# Changing an antibody Fv against Mediator subunit 14

The target is Mediator of RNA polymerase II transcription subunit 14, from commelinids.

Target sequence: MAAELGQQTVELGAMVRLAAEESYLALRELVERSRAEAEAEAQGKEGVRLRSDTEKKIDLLKFVDRTRQRMLRLHVLAKWCQQVQGSL

Starting Fv, with VH and VL each numbered sequentially: VH: QVQLVQSGAEVKKPGSSVKVSCKASGGAFEFFAISWVRQAPGQGLEWMGGITLIYDTTNYAQKFQGRVTITADESTSTAYMELSSLRSEDTAVYYCARVRRYYNPSSGKLHLALAIWGQGTTVTVSS VL: QSALTQPASVSASPGQSITISCTGTSSDIGRYRSVSWYQQHPGKAPKLLIFDDSKRPSGVSHRFSGSKSGNTASLTISGLQAEDEADYYCASNDFNNVWVFGTGTKVTVL

This is the structural model for those sequences.
Amino acid sequence: MAAELGQQTVELGAMVRLAAEESYLALRELVERSRAEAEAEAQGKEGVRLRSDTEKKIDLLKFVDRTRQRMLRLHVLAKWCQQVQGSL
Amino acid sequence: QVQLVQSGAEVKKPGSSVKVSCKASGGAFEFFAISWVRQAPGQGLEWMGGITLIYDTTNYAQKFQGRVTITADESTSTAYMELSSLRSEDTAVYYCARVRRYYNPSSGKLHLALAIWGQGTTVTVSS
Amino acid sequence: QSALTQPASVSASPGQSITISCTGTSSDIGRYRSVSWYQQHPGKAPKLLIFDDSKRPSGVSHRFSGSKSGNTASLTISGLQAEDEADYYCASNDFNNVWVFGTGTKVTVL
């Protein structure tokens, strides 16, 4: 019981770090994509389809929603770990 | 860490379709971007298309536009590639690969690469 | 979308250095696209060697180096070893998960 709970706590910590790292890198990707599009537009690259302001907002909202979903899953797991610790 | 495991080999007849799966273990799948790359016998690597889950968008190589469909199921952490109207020229090994993001804090720039590859799925199209 | 041009084969003796070129148009490989390099042994999946034109992921030998100038990227393998005998591919990409691969180069260690 205690050894099993200790392993589950370590696994939760790793999941939180991974979610934070992947969320940060995804946010950096959104920023770099917008910057690259702005540079292409400024240089007059003909025939290149750039995202509209609406498409950019939708992509940002999808990123926020996926981050919320991941954090919710981690919150549920953390509550489970607290309940198991409480019953020891 | 992240591993990609693909479905088994397939033998298909011309005119049929094939759907190859690519299951991810490890990582937060909803943040993945997955590319599909094929290799005909004795030939080079050929990009077919990819899916970027954080935007729920797909892009396809022009050669495969209209024949290829790339999807993902987040509940099973699995990406799929379906190729229709198969021809003998579609005989190849089909790979999925996960796009990894590399951030350089000194430059403030992000870089992408196909860092993690599945084992490949052989599809044979013969009459 | 067209393939990036690589030499079909390159060979050298152990200990020598080789350079593999990868050339395309400015839209396929120019200053606004980054280049990565992949090694593939027979019957195996490709393995990432170089990303962002010149950077090595951890675990890749310092014998592999990359560069890009204009519309040409180069992979250099110094101190050639028998295990380096494989096929090598360049690829370029944008931030929309759109990729272009090179034609591939077979490296032979004599």

Every structure and every verdict on binding here is a prediction from a modelled interface, not a measurement.

1. VH R101, in CDR-H3, lies against target L25 and A26 and forms a salt bridge with target E29. Does VH R101N favour or disfavour binding? It is predicted to disfavour it, so the starting design remains the incumbent, the best so far. The variant cannot be placed reliably on the target, but a short, neutral asparagine probably gives up both the reach and the charge pairing of arginine.

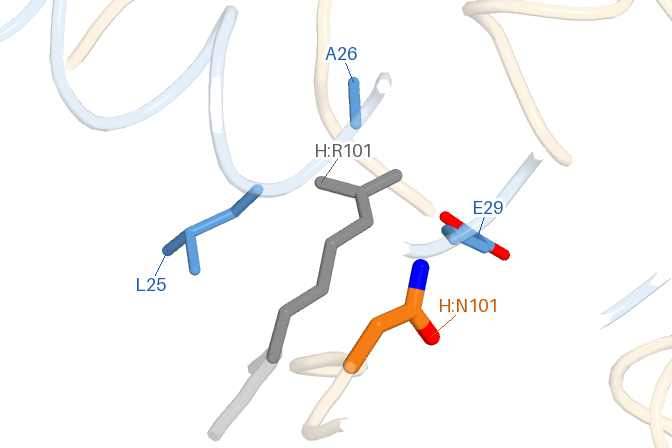
VH R101N is laid onto the earlier pose, with the old side chain gray, the new one orange and target L25, A26 and E29 blue. Throughout, dashed lines are the polar contacts of just the one model drawn; some don't hold up in repeat predictions, and the text doesn't count them.

2. VH F31, in CDR-H1, nestles among the helical target residues E22, S23, F63, R66, T67 and R70. What does VH F31I do to affinity? Predicted affinity decreases, and the change is dropped. No dependable structure emerges. Isoleucine is still hydrophobic, so the likely shortfall is shape: a branched side chain cannot cover the same surface as a flat ring.

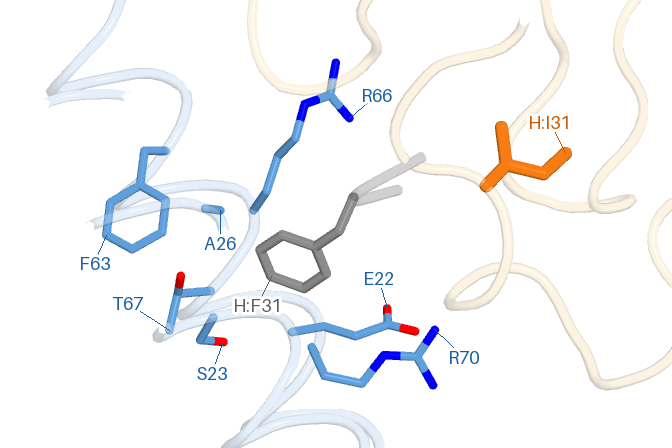
VH F31I is overlaid on the earlier pose among target E22, S23, F63, R66, T67 and R70.

3. VH Y103, in CDR-H3, touches target Y24 and R28 and hydrogen-bonds to the latter. After VH Y103F, how well does the Fv bind? It is expected to bind about as well as before, and the incumbent stays. The new contacts are uncertain, but the tie suggests that the hydroxyl adds little as long as the ring remains.

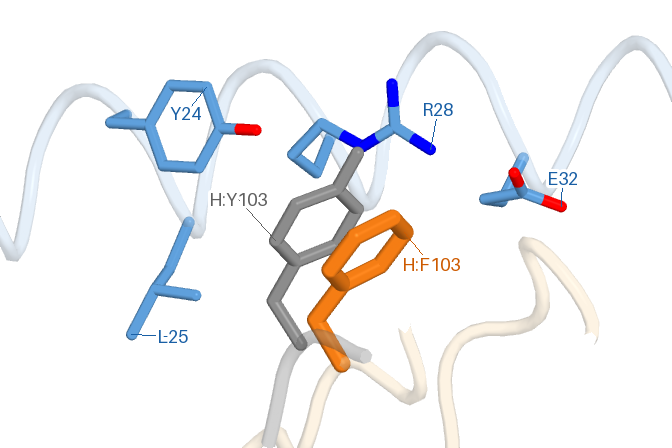
VH Y103F appears beside target Y24, L25, R28 and E32.

4. VH Y55, in CDR-H2, rests against target E29, L30 and D59, with a backbone hydrogen bond to target K62. Is it true that VH Y55E would outperform the incumbent? False: it is predicted to underperform and is discarded. Its pose is unresolved, though trading a ring for a negative charge near two acidic residues plausibly costs packing and adds repulsion.

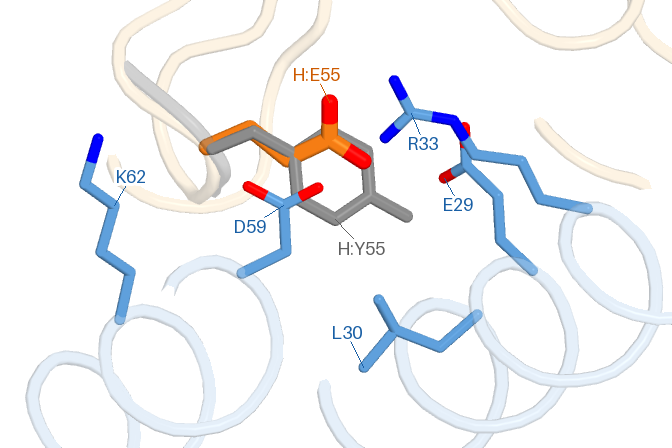
VH Y55E is superimposed on the earlier pose near target E29, L30, D59 and K62.

5. VH A28, in CDR-H1, hydrogen-bonds through its backbone to target E22. Could VH A28V give a tighter hold? No, the modelled hold stays similar, and alanine is retained. Valine contacts target L18, A19 and R70 in place of that bond. Elsewhere, VH Y55 gains a hydrogen bond to the backbone of target A26, while VH Y103 loses its bond to target R28. The gains and losses may simply cancel.

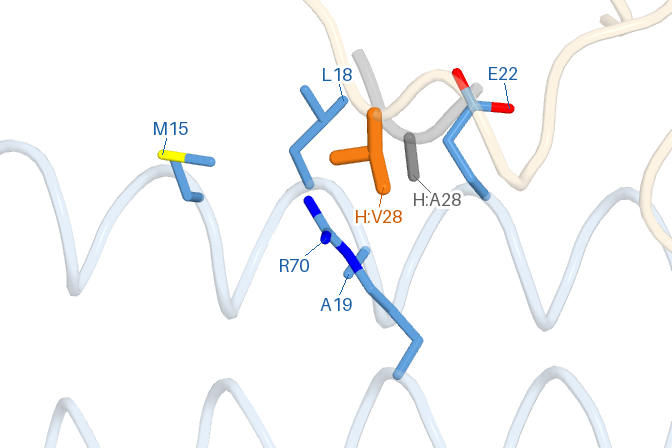
VH A28V is shown with target M15, L18, A19, E22 and R70.

6. VH Y55N/L110S replaces the tyrosine beside target E29, L30 and D59, along with a CDR-H3 leucine that meets target R28, E29 and E32. Does binding go down? Yes, predicted binding goes down, and neither change is kept. There is no trustworthy pose to inspect. Smaller polar side chains probably sacrifice packing, but the cost cannot be divided between the two positions.

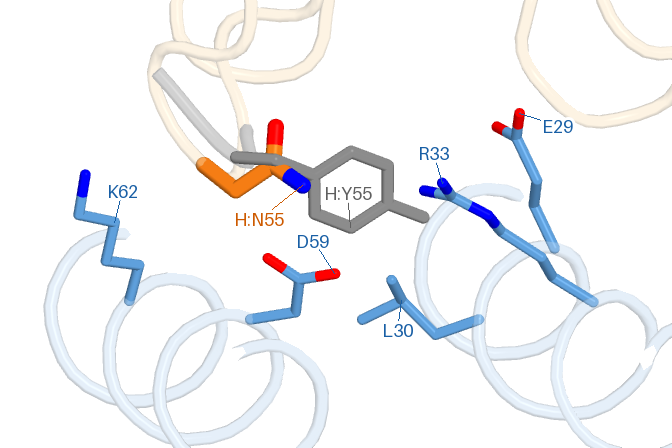
VH Y55N is shown near target E29, L30, R33, D59 and K62.

7. VH F31N/Y55K removes the ring between target E22, F63 and R70 and the ring beside target L30 and D59. Does the pair favour or disfavour binding? The prediction is unfavourable, and the incumbent stands. The variant's placement is unclear. Lysine might seem suited to the nearby acidic residues, but any attraction apparently fails to make up for losing both aromatic surfaces.

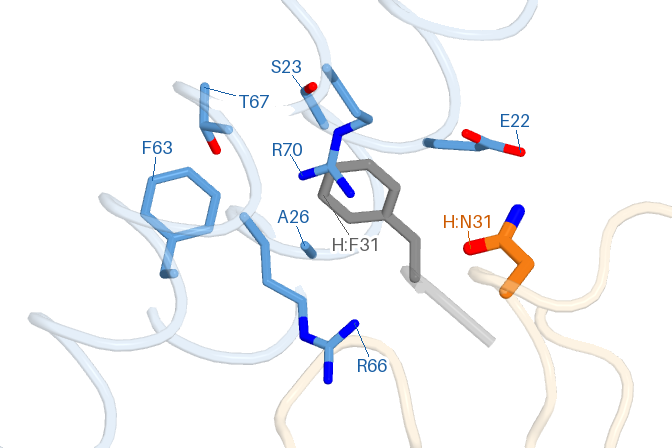
VH F31N sits among target E22, S23, F63, R66, T67 and R70.

8. VH G27, in CDR-H1, only grazes target L18 and E22, while VL F95, in CDR-L3, leans on target A36. How does VH G27T/VL F95E affect affinity? Computed affinity decreases, so both changes are set aside. Without a reliable structure, either could be responsible: threonine may restrict a loop that needs glycine's flexibility, and glutamate may be a poor partner for a nonpolar alanine.

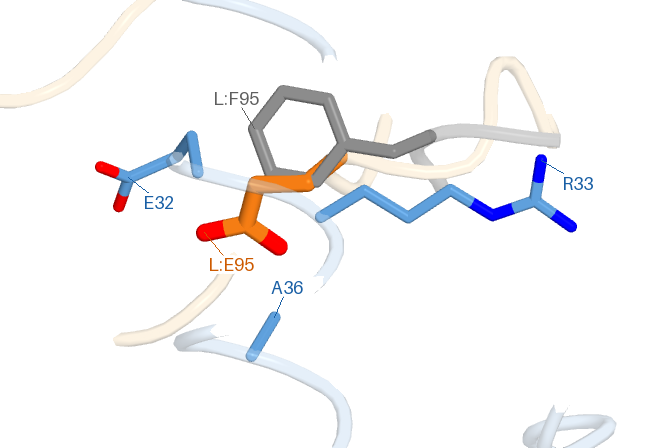
VL F95E appears with target E32, R33 and A36.

9. VH R101G removes the side chain that runs along target L25 and A26 to pair with target E29. How well does the Fv bind afterwards? Less well than before, by prediction, so arginine stays. The bound arrangement is uncertain, but glycine offers no charge or side-chain packing, and it may also make CDR-H3 more flexible.

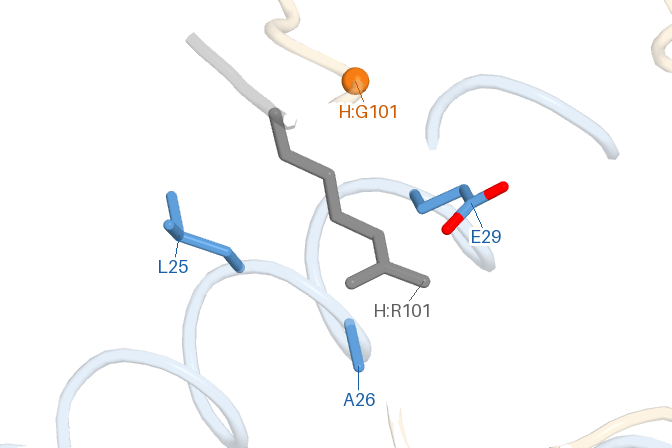
VH R101G is laid onto the earlier pose beside target L25, A26 and E29.

10. VH L53, in CDR-H2, makes a backbone hydrogen bond to target R66, and VH K109, in CDR-H3, just brushes target E32 and R35. Is it true that VH L53M/K109A would beat the incumbent? False: the two are predicted to tie, and the pair is not adopted. No firm pose is available. Perhaps neither original side chain contributes much, although opposing effects could also produce a tie.

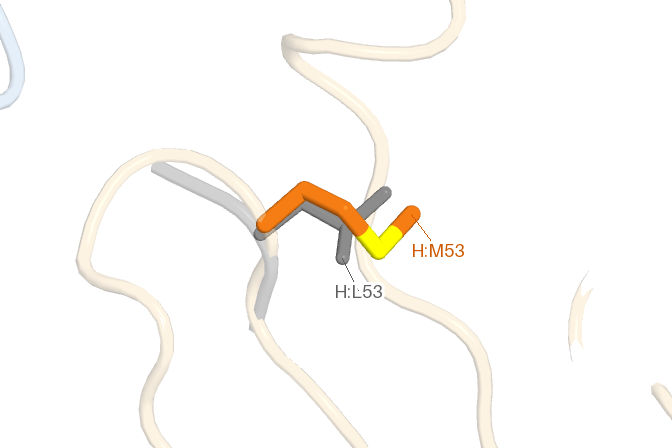
VH L53M is shown with no target residue close enough to draw.

11. VH R101L puts a hydrophobic side chain where arginine contacts target L25, A26 and E29. Could it tighten the hold? No, the predicted hold is looser, and the incumbent is unchanged. Leucine's contacts cannot be established. Since asparagine, glycine and leucine all fall short, the likely common cause is the loss of a long, positive side chain that reaches target E29.

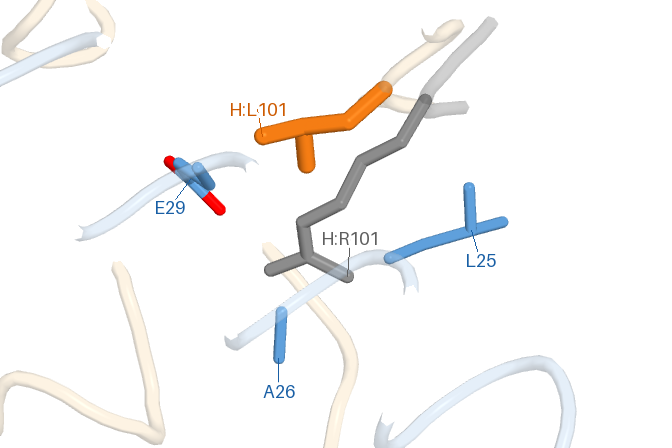
VH R101L is overlaid on the earlier pose with target L25, A26 and E29.

12. VH F31Y adds a hydroxyl to the ring surrounded by target E22, S23, F63, R66, T67 and R70. Does binding go down? No, it stays level in the prediction, and phenylalanine is retained. Although tyrosine's placement is in doubt, the contrast with isoleucine suggests that this site prefers an aromatic ring.

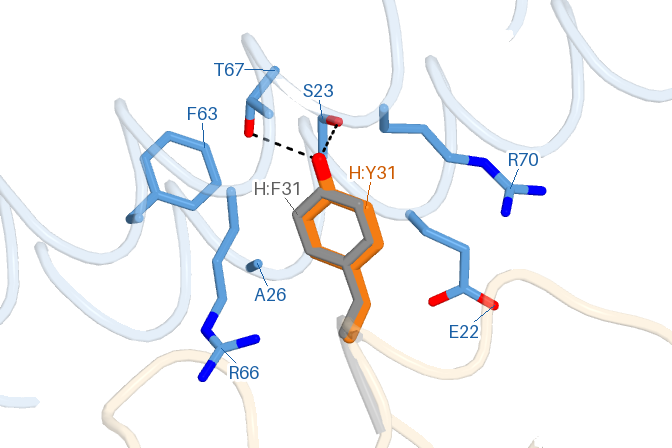
VH F31Y is drawn among target E22, S23, F63, R66, T67 and R70.

13. VH L53V shortens the residue whose backbone hydrogen-bonds to target R66. Does it favour or disfavour binding? It is predicted to favour binding, and this variant becomes the incumbent. Valine itself makes no consistent contact with the target, but nearby VH Y55 now reaches target F63. The benefit may be indirect, with a side chain branched close to the backbone adjusting the shape of CDR-H2.

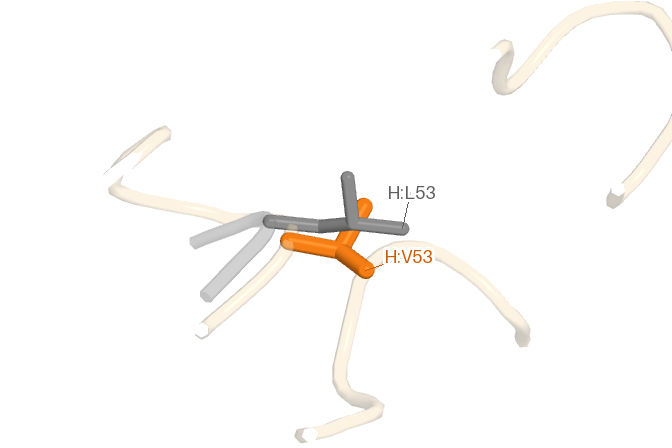
VH L53V appears with no target residue near enough to be included.

14. In the new incumbent, VH Y55 contacts target L30, D59 and F63 and hydrogen-bonds with target A26 and K62, while VH Y103 meets target Y24 and R28. What does VH Y55S/Y103I do to affinity? Predicted affinity decreases sharply, and the pair is rejected. No credible pose results. Removing both rings probably weakens packing in two loops at once, though neither change is tested alone.

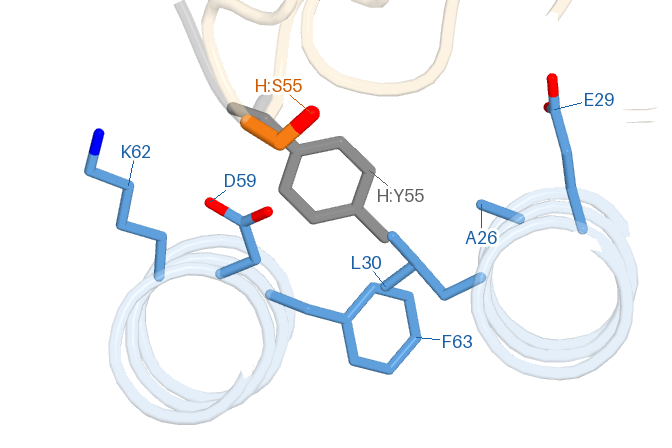
VH Y55S is shown beside target A26, E29, L30, D59, K62 and F63.

15. VH L110 now lies against target E29 and E32. After VH L110I, how well does the Fv bind? It is expected to bind better, and the change joins VH L53V in the incumbent. Isoleucine contacts target R28 and E29. Packing also appears between VH A28 and target A19, VH I54 and target K62, and VH K109 and target E32, while VH Y55 leaves target F63. Moving the branch point preserves hydrophobic bulk and may let the Fv settle more snugly against the helices.

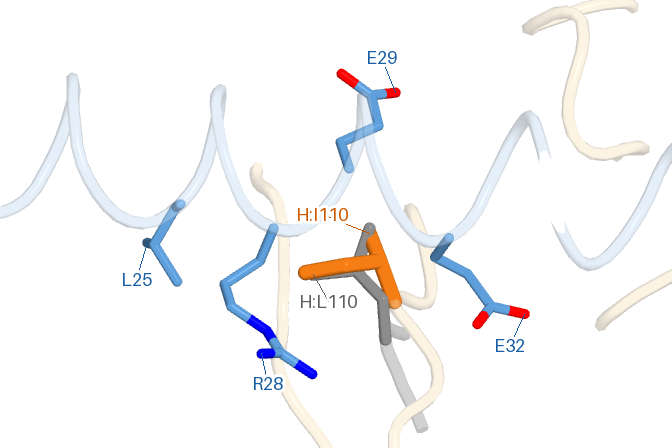
VH L110I is drawn with target L25, R28, E29 and E32.

16. VH A28 now touches target A19, whereas VH T52, in CDR-H2, has no persistent target contact. Is it true that VH A28P/T52S would outperform the incumbent? True, according to the prediction, and both changes are carried forward. Proline rests against target L18 and E22, and serine makes no lasting contact. The backbones of VH V53 and VH I54 gain hydrogen bonds to target R66, and VH R101 adds a salt bridge to target E22. Packing is lost between VH I54 and target K62, and between VH E74 and target R66. Proline may stiffen CDR-H1 and serine may let CDR-H2 shift, but the credit belongs to the pair.

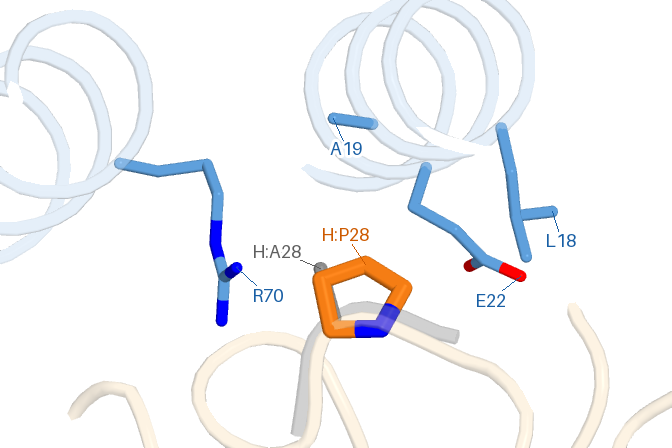
VH A28P appears beside target L18, A19, E22 and R70.

17. VH F32, in CDR-H1, scarcely reaches target E22, while VL F95 now sits against target A36, E37 and V48. Could VH F32V/VL F95N give a tighter hold? No, the computed hold is looser, and the incumbent stays. Valine has no stable contact, and asparagine only skims target E29, R33 and A36. VL Y32 loses its contacts with target Q43 and K45, and VL N96 loses its hydrogen bond to the backbone of target R49. This suggests that the VL F95 ring steadies its neighbours, although the VH change may also contribute.

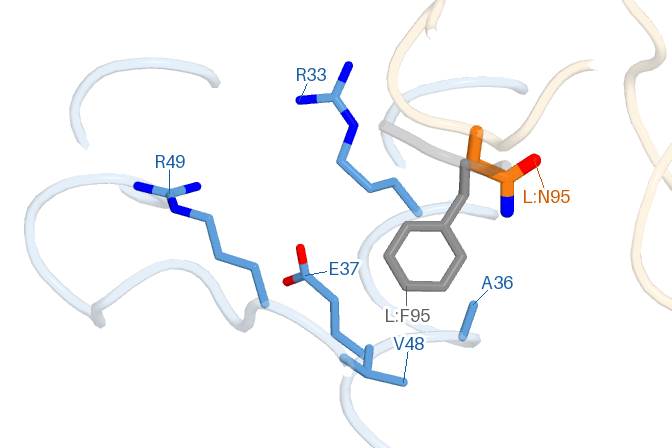
VL F95N is shown with target R33, A36, E37, V48 and R49.

18. VH Y55 contacts target L30, D59 and K62, and VH R101 now forms salt bridges with target E22 and E29. After VH Y55F/R101G, does binding go down? Yes, predicted binding falls steeply, and neither change is kept. The variant has no dependable pose. Losing arginine is a likely cause, since VH R101G alone is unfavourable in the starting design. The larger drop here could reflect the loss of its added salt bridge, the missing tyrosine hydroxyl, or both.

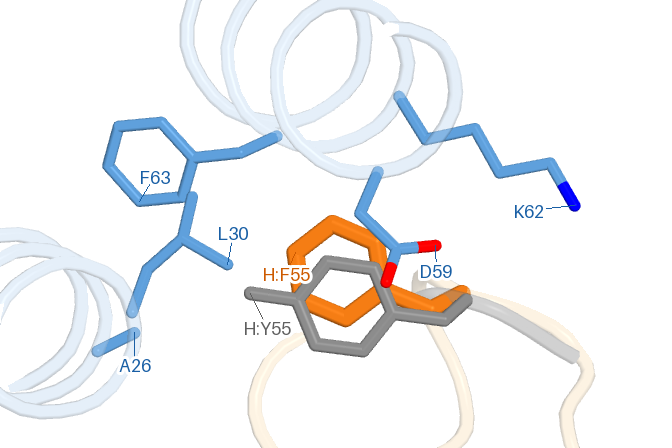
VH Y55F is laid onto the earlier pose near target A26, L30, D59, K62 and F63.

The best design overall is variant 16, which carries VH A28P/T52S/L53V/L110I and an unchanged VL. It is predicted to bind far better than the starting design, with moderate confidence in its modelled interface.

Final sequence: VH: QVQLVQSGAEVKKPGSSVKVSCKASGGPFEFFAISWVRQAPGQGLEWMGGISVIYDTTNYAQKFQGRVTITADESTSTAYMELSSLRSEDTAVYYCARVRRYYNPSSGKIHLALAIWGQGTTVTVSS VL: QSALTQPASVSASPGQSITISCTGTSSDIGRYRSVSWYQQHPGKAPKLLIFDDSKRPSGVSHRFSGSKSGNTASLTISGLQAEDEADYYCASNDFNNVWVFGTGTKVTVL

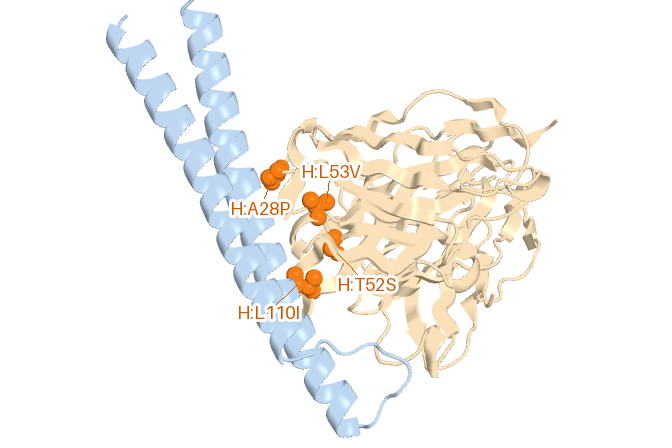
The whole final complex shows the target in pale blue and the binder in pale orange, with side chains that differ from the start as orange spheres.

Against this target, the predictions favour aromatic packing on the helices, supported by complementary charges. VH position 31 does best with phenylalanine or tyrosine near target F63, R66 and R70. VH position 101 calls for arginine, whose length and charge suit target E22 and E29. Tyrosine remains the safest choice at VH 55, as does phenylalanine at VL 95, though much of that evidence comes from paired changes. VH 103 accepts tyrosine or phenylalanine beside target R28. The model also shows salt bridges from VH E30, VH E74 and VH R98 to target R70, R66 and E22 respectively, but no variant tests them.

Around these anchors, the predictions favour modest changes of shape: valine at VH 53, isoleucine at VH 110, and proline at VH 28 together with serine at VH 52. They argue against shortening or neutralising VH R101, placing an acid at VH 55 beside target E29 and D59, and trading the interface's aromatic rings for smaller or charged side chains.